# Side-chain replacements in a nanobody against a DUF1918 protein

The target is a DUF1918 domain-containing protein from the Terrabacteria group.

Target sequence: MARFSKGQRVRATSGREGVITFVALPATISLSPLTVGETRSAFVQGYVVRFDGDDKPQDVRERELEAV

Starting nanobody binder, numbered sequentially along its chain: QVQLVETGGGLVQAGGSLRLSCAASGRTFSTYSMAWFRQAPGTEREFVALINSRRITLYADSVKGRFVISRDNDKNMAYLQMNSLKSEDTAIYYCGAAKTDSIFLLQQEEAYDYWGQGTQVTVSS

The two are predicted to dock like this:
């Protein structure tokens, strides 16, 4: 379940502030190991954020954000 | 600089399967992220599936478990295997290519630099 909504103001761990422009679908990132039979994956909730002063939005993971 | 051509669309009965192909021209196909989007009449273009240049994949919830995206960098091809088709899968399917590998940005059509002309998929009940 996403913690933030489109339009919500947030602060990244860098201290930069911005607005959520898109709530991404959760991504399951599959890590392909070199050894046969081993598969690892990570579940990631992501957002697209337009930070103040930037002209391009950026990918940000949920754990890197807090509400302002 | 990159041209994309989709093939493999057509008419299929519900429960059936289709495989869409996206042929890319250009020299650096392996560096591009690839995706399929679809658009039914009266709707916005909808994300279906992506595979970035590092082969990380993501699927829309509506197709998860039924569709499989893949790529063949030697042949400059991306594919969408569509199984267990439903009438709500009826749409024009578009192949897109983007320079970014960001799986969050790649869910938005604005992230894609190149698009194909689209191929019609019609699922009859």
């Amino acid at each position: 379940m996403a913690r933030f909504s489109k339009g919500q103001r947030v602060r990244a761990t860098s201290g930069r502030e911005g607005v959520i422009t898109f709530v991404a679908l959760p991504a399951t990132i599959s890590l392909s190991p070199l050894t046969v039979g081993e598969t690892r994956s990570a579940f990631v909730q992501g957002y697209v954020v337009r930070f103040d002063g930037d002209d391009k939005p950026q990918d940000v993971r949920e754990r890197e954000l807090e509400a302002v | 600089q990159v041209q994309l051509v989709e093939t493999g669309g057509g008419l299929v009965q519900a429960g059936g399967s289709l495989r869409l192909s996206c042929a890319a021209s250009g020299r650096t196909f392996s560096t591009y992220s690839m995706a399929w989007f679809r658009q039914a009449p009266g709707t916005e273009r909808e994300f279906v599936a992506l595979i970035n240049s590092r082969r990380i994949t993501l699927y829309a919830d509506s197709v998860k478990g039924r569709f499989v995206i893949s790529r063949d960098n030697d042949k400059n091809m991306a594919y969408l295997q569509m199984n267990s088709l439903k009438s709500e899968d009826t749409a024009i399917y578009y192949c897109g290519a983007a320079k970014t590998d960001s799986i969050f940005l790649l869910q938005q059509e604005e992230a894609y630099d190149y698009w194909g002309q689209g191929t019609q998929v019609t699922v009859s009940s």

Every binding outcome here rests on predicted structures, so structures and outcomes alike are computed rather than measured.

## Trial 1: Leu105 to Pro

Leu105, in the binder's CDR3 loop, lies against target Val48 and Asp59, and its backbone hydrogen-bonds to Asp59. Built from the starting design, the proline variant is the weaker predicted binder, so the start remains the incumbent, the best design so far. The variant cannot be placed reliably on the target. Proline lacks an amide hydrogen and constrains the chain, which may disrupt that backbone bond.

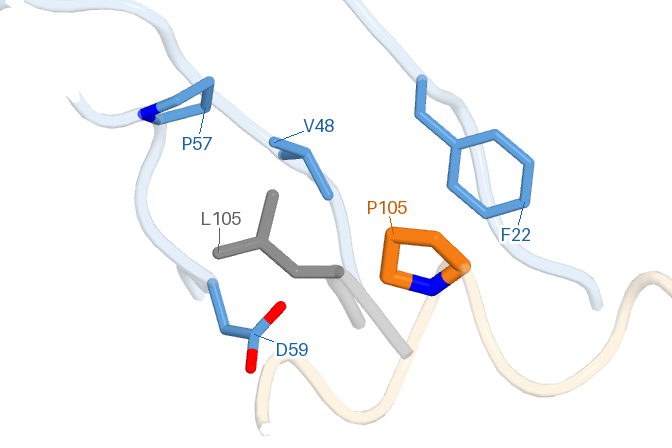
Leu105 to Pro, with the old side chain in gray, the new one in orange, and target Phe22, Val48, Pro57 and Asp59 in blue. Dashes in these pictures mark polar contacts in a single prediction; the text goes by what most predictions agree on, which may be fewer bonds.

## Trial 2: Phe104 to Leu

Binder Phe104 touches target Ala24, Val44, Gly46 and Asp59. Replacing it with leucine is predicted to reduce affinity greatly, and the incumbent stands. No dependable pose emerges, but since leucine is also nonpolar, hydrophobicity alone seems insufficient here.

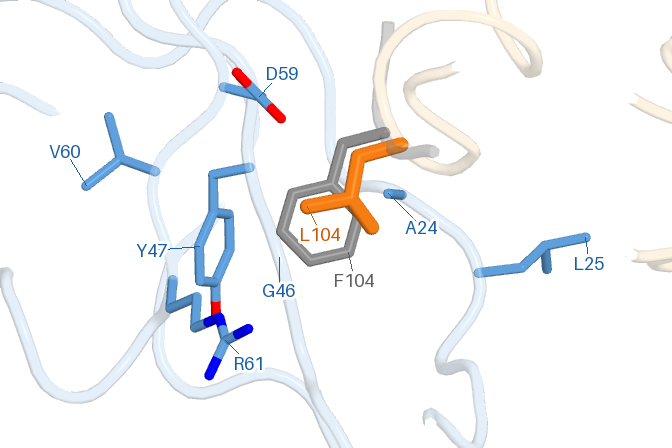
Phe104 to Leu, near target Ala24, Gly46, Tyr47 and Asp59.

## Trial 3: Gln107 to Leu

Gln107 in CDR3 rests on target Phe22, Ala24 and Leu25 and hydrogen-bonds to the Leu25 backbone. With leucine, predicted binding is down against the incumbent, and glutamine stays. The new contacts are uncertain, though the loss of the hydrogen-bonding amide is a plausible cause.

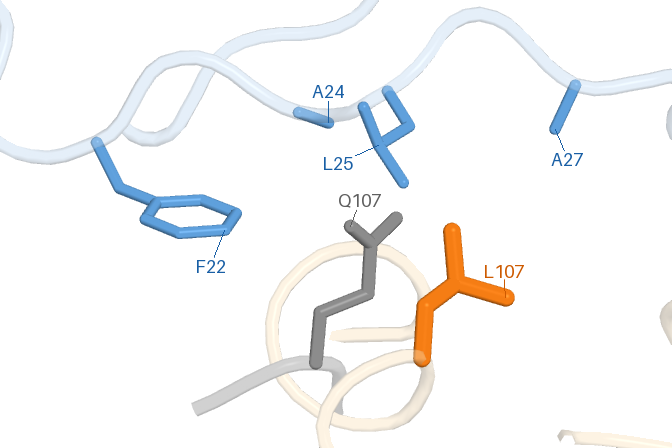
Gln107 to Leu, with target Phe22, Ala24, Leu25 and Ala27.

## Trial 4: Phe104 to Ile

Isoleucine replaces the binder ring that meets target Ala24, Val44, Gly46 and Asp59. The variant shows far better predicted binding and becomes the incumbent.

Ile104 keeps the contacts with target Ala24, Gly46 and Asp59 and exchanges Val44 for Tyr47. Because its isomer leucine fares so badly, shape is the likely explanation. Isoleucine branches next to the backbone and favors an extended chain, which may suit the target strand at Gly46, where there is no side chain to hold a partner away.

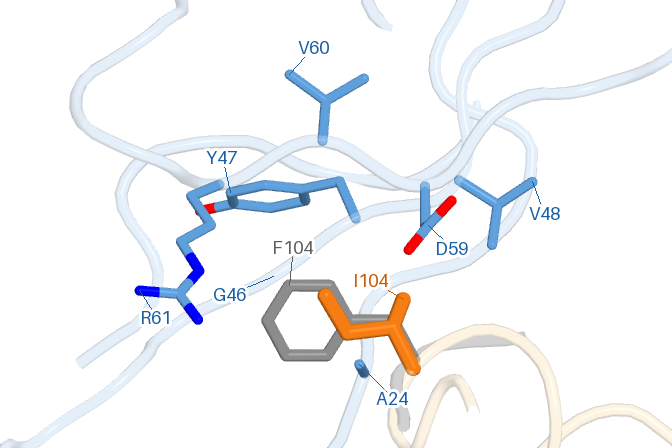
Phe104 to Ile, beside target Ala24, Gly46, Tyr47 and Asp59.

## Trial 5: Leu58 to Tyr, Ile104 to His and Leu105 to Tyr

Leu58, in the binder's CDR2 loop, touches target Ala27. Binder Ile104 meets target Ala24, Gly46, Tyr47 and Asp59, while Leu105 meets Val48 and Asp59. The effect of putting polar rings at all three positions is to cut predicted binding sharply, and none is kept. With the replacements made together and the pose unresolved, no single one can be blamed.

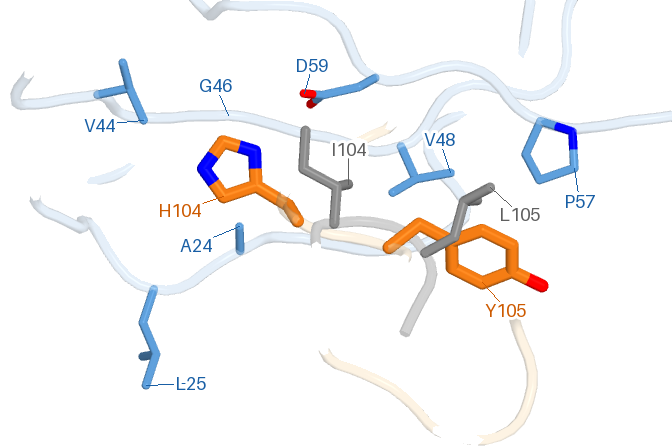
Ile104 to His and Leu105 to Tyr, among target Ala24, Gly46, Val48 and Asp59.

## Trial 6: Ser102 to Phe

Binder Ser102 forms a hydrogen bond with target Asp59. The phenylalanine variant is predicted to be a much weaker binder than the incumbent and is set aside. Its position on the target is uncertain. Losing the hydroxyl and crowding a carboxylate with a nonpolar ring could both contribute.

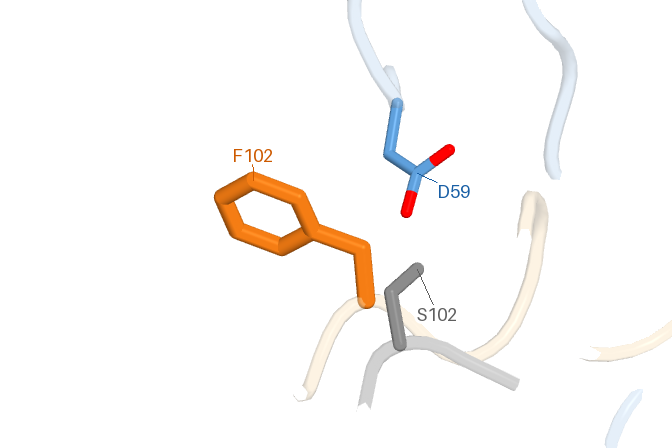
Ser102 to Phe, next to target Asp59.

## Trial 7: Gln108 to Leu

Gln108 in CDR3 leans on target Phe22. In the modelled complex, its replacement by leucine is affinity-neutral, and the incumbent keeps glutamine. Leu108 touches target Val48 as well as Phe22, so an added nonpolar contact need not bring a gain.

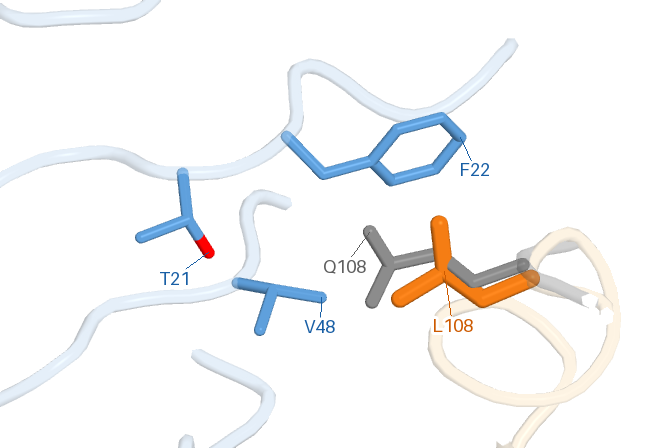
Gln108 to Leu, with target Thr21, Phe22 and Val48.

## Trial 8: Ile104 to Tyr

Binder Ile104 sits against target Ala24, Gly46, Tyr47 and Asp59. With tyrosine there, computed binding falls far below the incumbent's, and isoleucine stays. Tyr104 gains a hydrogen bond to the backbone of target Val44 but loses Tyr47. The new bond apparently cannot make up for the fit of the compact, branched side chain.

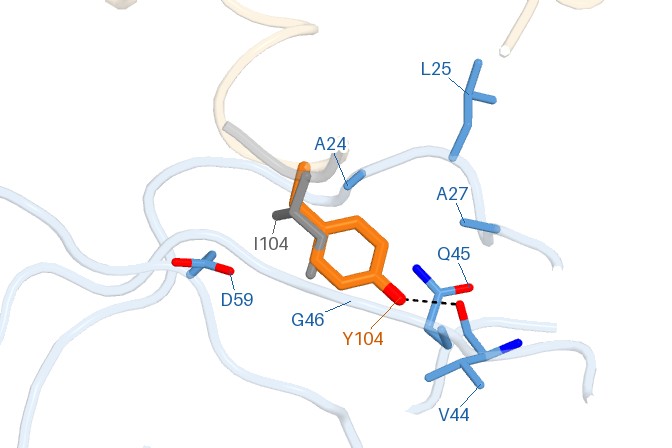
Ile104 to Tyr, near target Ala24, Val44, Gly46 and Asp59.

## Trial 9: Leu105 to Phe, Gln108 to Leu and Glu109 to Pro

In CDR3, Leu105 contacts target Val48 and Asp59, Gln108 contacts target Phe22, and Glu109 has no consistent partner. The triple variant shows better predicted binding, and all three replacements pass into the incumbent.

Phe105 extends its predecessor's contacts to target Gln58, Leu108 lies on Phe22, and Pro109 likewise has no lasting contact. The ring may cover more of the strand, and proline may stiffen the loop. Leu108 alone is neutral in trial 7, but neither of the others is isolated here, so the gain belongs to the combination.

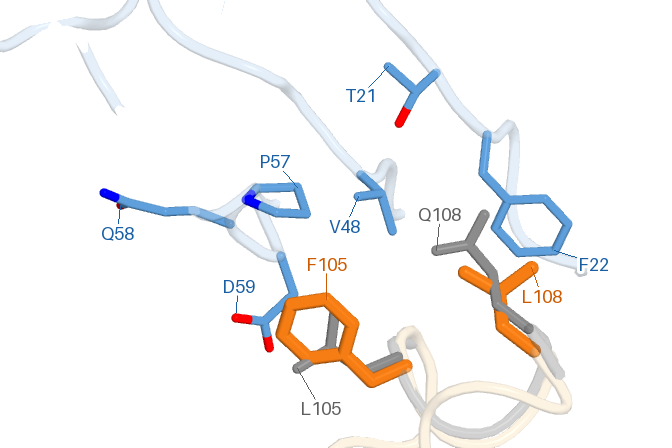
Leu105 to Phe and Gln108 to Leu, with target Phe22, Val48, Gln58 and Asp59.

## Trial 10: Leu108 to Ile

Binder Leu108 rests on target Phe22. Changing it to isoleucine lowers predicted binding, so leucine is retained. Ile108 reaches both Phe22 and Val48 of the target, while binder Phe105 loses touch with target Gln58. Branching beside the backbone, favorable at position 104, may here shift the loop out of its preferred seat.

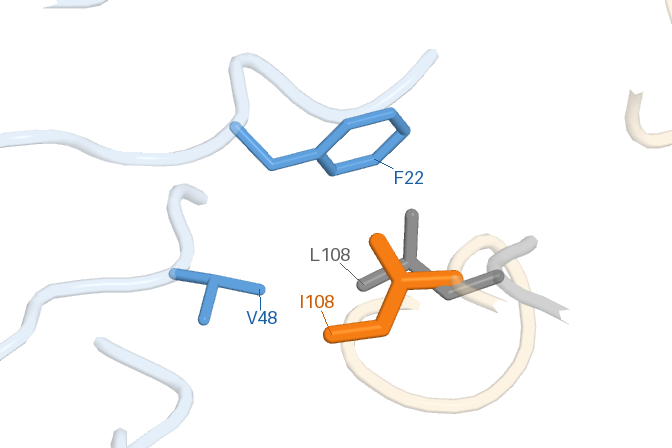
Leu108 to Ile, beside target Phe22 and Val48.

## Trial 11: Leu58 to Trp, Ser102 to His and Phe105 to His

Binder Leu58 touches target Ala27, Ser102 hydrogen-bonds to target Asp59, and Phe105 covers target Val48, Gln58 and Asp59. Built from the incumbent, the triple variant is by far the weaker predicted binder and is dropped. It yields no trustworthy pose. Extra bulk at positions 58 and 102 is a possible cause, though the effects cannot be separated.

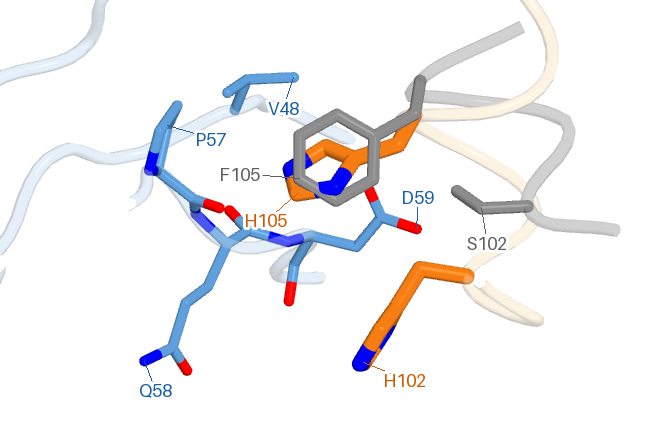
Phe105 to His and Ser102 to His, near target Val48, Pro57, Gln58 and Asp59.

## Trial 12: Tyr59 to Ser

Tyr59 in the binder's CDR2 only grazes target Leu25. Serine is computed to be an affinity-neutral replacement, and the incumbent is unchanged. Ser59 makes an equally marginal contact, suggesting that the ring contributes little to recognition.

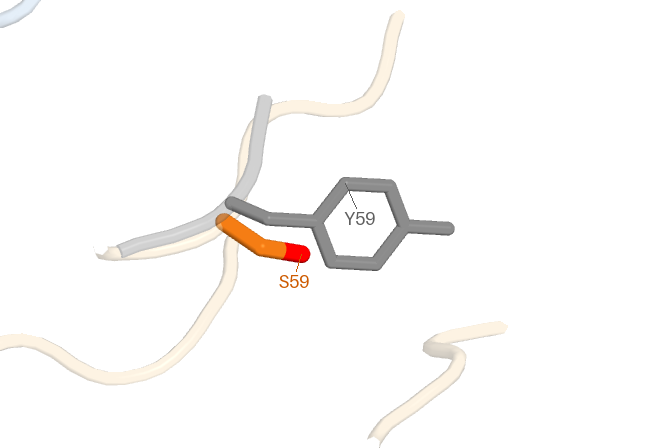
Tyr59 to Ser, with no target residue close enough to be drawn.

## Trial 13: Leu58 to Phe

Binder Leu58 sits against the small target residue Ala27. With phenylalanine, predicted binding is steeply down, and the incumbent keeps leucine. The ring spreads over target Leu25, Pro26 and Ala27, so the contacts alone do not explain the loss. Its bulk may disturb the seating of the rest of the binder.

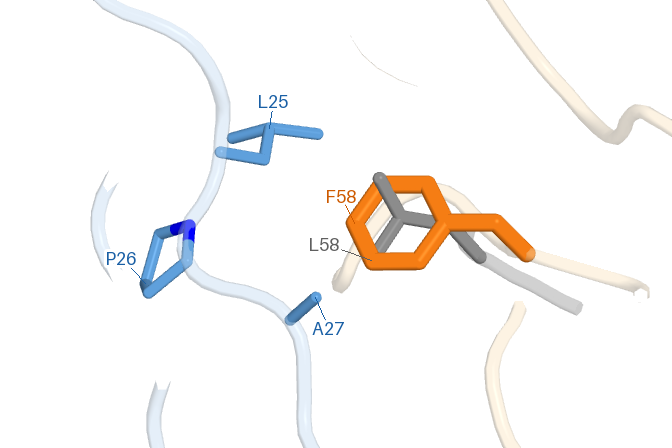
Leu58 to Phe, alongside target Leu25, Pro26 and Ala27.

## Trial 14: Ile56 to Asp

Ile56 in CDR2 makes no sustained contact with the target. The aspartate variant shows better predicted binding and takes over as the incumbent.

Asp56 lies against target Ile29 and hydrogen-bonds to both the backbone and the side chain of Ser30. Binder Arg54 also gains a bond to that backbone, and binder Ile103 recovers the contacts with target Ala27 and Ile29 seen in the starting design. A carboxylate can accept hydrogen bonds from both an amide and a hydroxyl, and this probably anchors CDR2 and helps nearby residues settle.

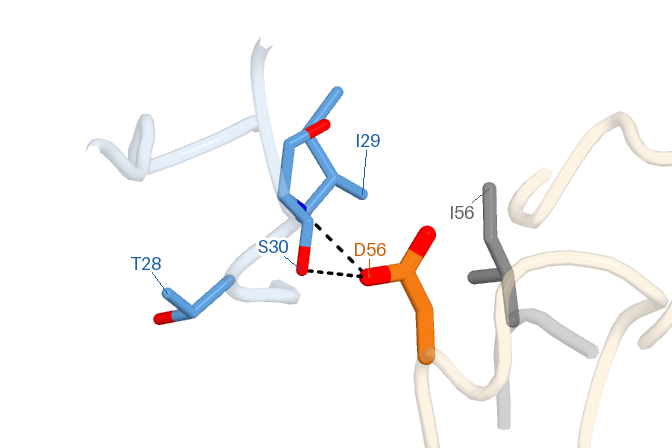
Ile56 to Asp, with target Thr28, Ile29 and Ser30.

## Trial 15: Leu108 to Phe

Binder Leu108 contacts the ring of target Phe22. Putting phenylalanine in its place greatly reduces predicted binding, and the incumbent holds. No reliable arrangement of the complex emerges. The space beside Phe22, which accepts glutamine or leucine, may be too tight for a rigid ring.

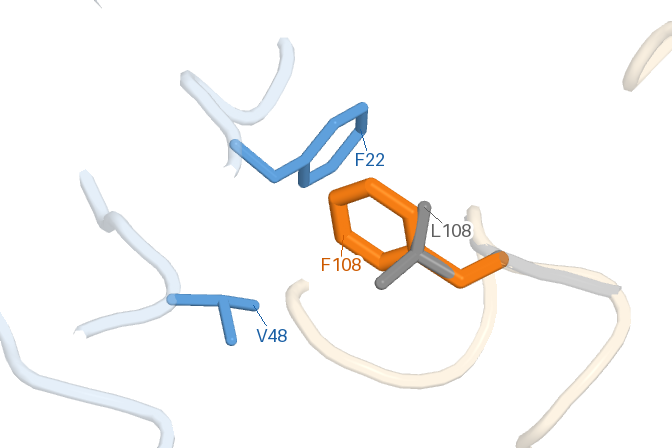
Leu108 to Phe, laid onto the earlier design's pose, beside target Phe22 and Val48.

## Trial 16: Asp56 to Pro, Ile103 to Lys and Leu108 to Ser

Binder Asp56 engages target Ile29 and Ser30, Ile103 lies on target Ala27 and Ile29, and Leu108 meets target Phe22. The combined variant is predicted to be a far weaker binder and is discarded. Its pose is unresolved. It removes a hydrogen-bond acceptor, brings charge to a nonpolar patch and shrinks a packing side chain, any of which could matter.

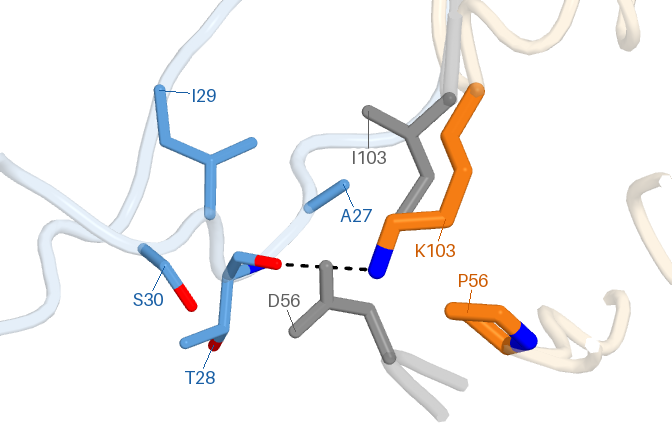
Ile103 to Lys and Asp56 to Pro, near target Ala27, Thr28, Ile29 and Ser30.

## Trial 17: Phe105 to Asn

Binder Phe105 spans target Val48, Gln58 and Asp59. Asparagine is an affinity-neutral replacement in the prediction, and phenylalanine stays. Asn105 gives up Val48 and Gln58 but still touches Asp59 and now hydrogen-bonds to it. A polar bond seems able to stand in for the ring's packing, which cautions against crediting trial 9 to the ring alone.

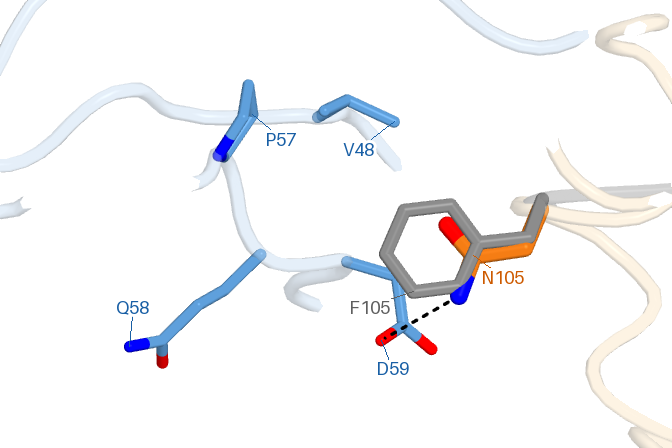
Phe105 to Asn, with target Val48, Pro57, Gln58 and Asp59.

## Trial 18: Asp56 to Asn

Binder Asp56 touches target Ile29 and hydrogen-bonds to Ser30. With asparagine, expected binding is down against the incumbent, so aspartate remains. Asn56 merely brushes those residues, binder Arg54 loses its bond to target Ser30, and binder Ile103 leaves target Ala27 and Ile29. As the two side chains are similar in size, the charged carboxylate, a stronger acceptor, is probably what holds this network together.

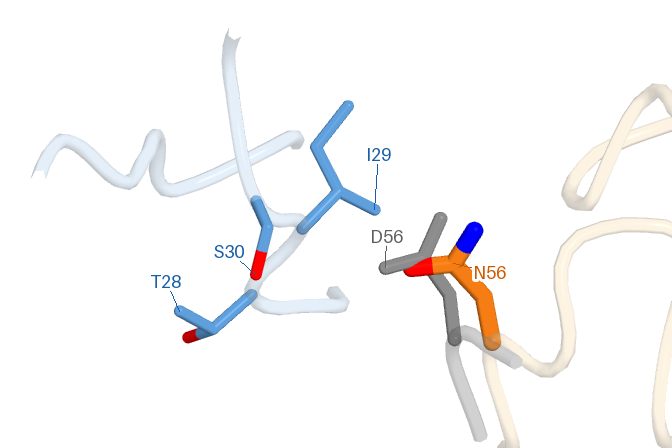
Asp56 to Asn, beside target Thr28, Ile29 and Ser30.

## Trial 19: Gln107 to Asn

Binder Gln107 lies across target Phe22, Ala24 and Leu25, bonding to the Leu25 backbone. Shortening it to asparagine sharply reduces predicted binding, and glutamine is kept. The variant's contacts cannot be assigned with confidence. Taken with the leucine result in trial 3, this suggests that the site needs both an amide and the length to deliver it.

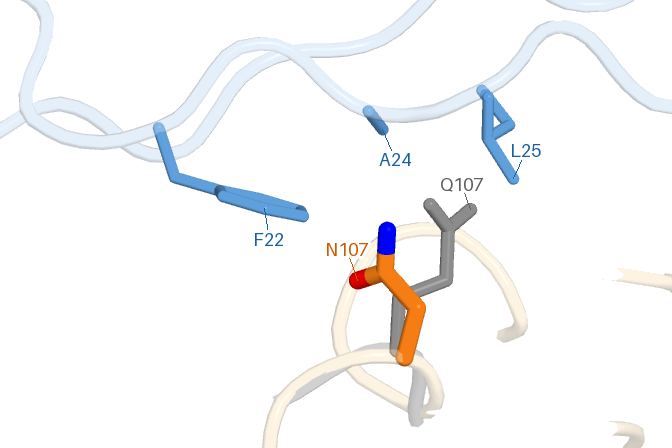
Gln107 to Asn, laid onto the earlier design's pose, with target Phe22, Ala24 and Leu25.

## The resulting design

The best design is the incumbent from trial 14, carrying Ile56 to Asp, Phe104 to Ile, Leu105 to Phe, Gln108 to Leu and Glu109 to Pro. It is predicted to bind far better than the start, and its interface is modelled with confidence.

Final sequence: QVQLVETGGGLVQAGGSLRLSCAASGRTFSTYSMAWFRQAPGTEREFVALINSRRDTLYADSVKGRFVISRDNDKNMAYLQMNSLKSEDTAIYYCGAAKTDSIIFLQLPEAYDYWGQGTQVTVSS

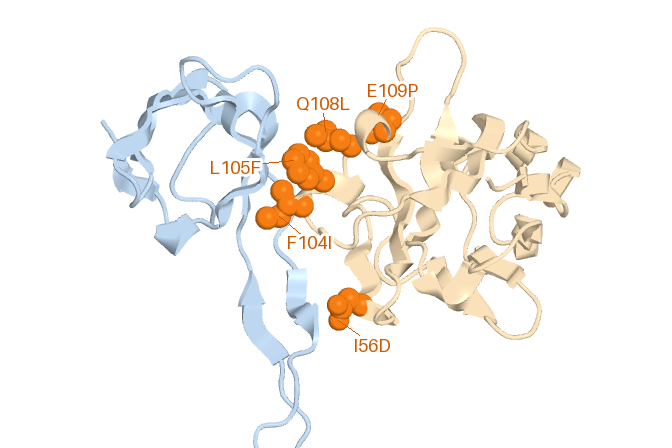
The whole final complex, with the target in pale blue, the binder in pale orange and the side chains that differ from the start as orange spheres.

## What this target wants from a binder

The predictions favor a CDR3 fitted closely to the target's strands and the loop at Ala24 and Leu25. The clearest gain comes from isoleucine at binder position 104, over target Gly46 and Tyr47. Around it, they favor a small hydrogen-bonding serine at 102 for target Asp59, glutamine at 107 for the backbone of target Leu25, and leucine or glutamine at 108 against target Phe22. Binder Ile103 supplies nonpolar packing on target Ala27 and Ile29, though it is never varied alone. Position 105 accepts either phenylalanine's packing or asparagine's hydrogen bond.

In CDR2, the predictions favor aspartate at 56, which joins Arg54 in bonding to target Ser30, and leucine at 58 over target Ala27. Binder position 59 appears tolerant, and framework Phe47 touches target Leu25 but is untested.

The predictions disfavor aromatic rings at binder positions 58, 102, 104 and 108, and proline at 105. They also warn against assuming that similar residues are interchangeable: leucine at 104, isoleucine at 108 and asparagine at 56 or 107 all lower predicted binding.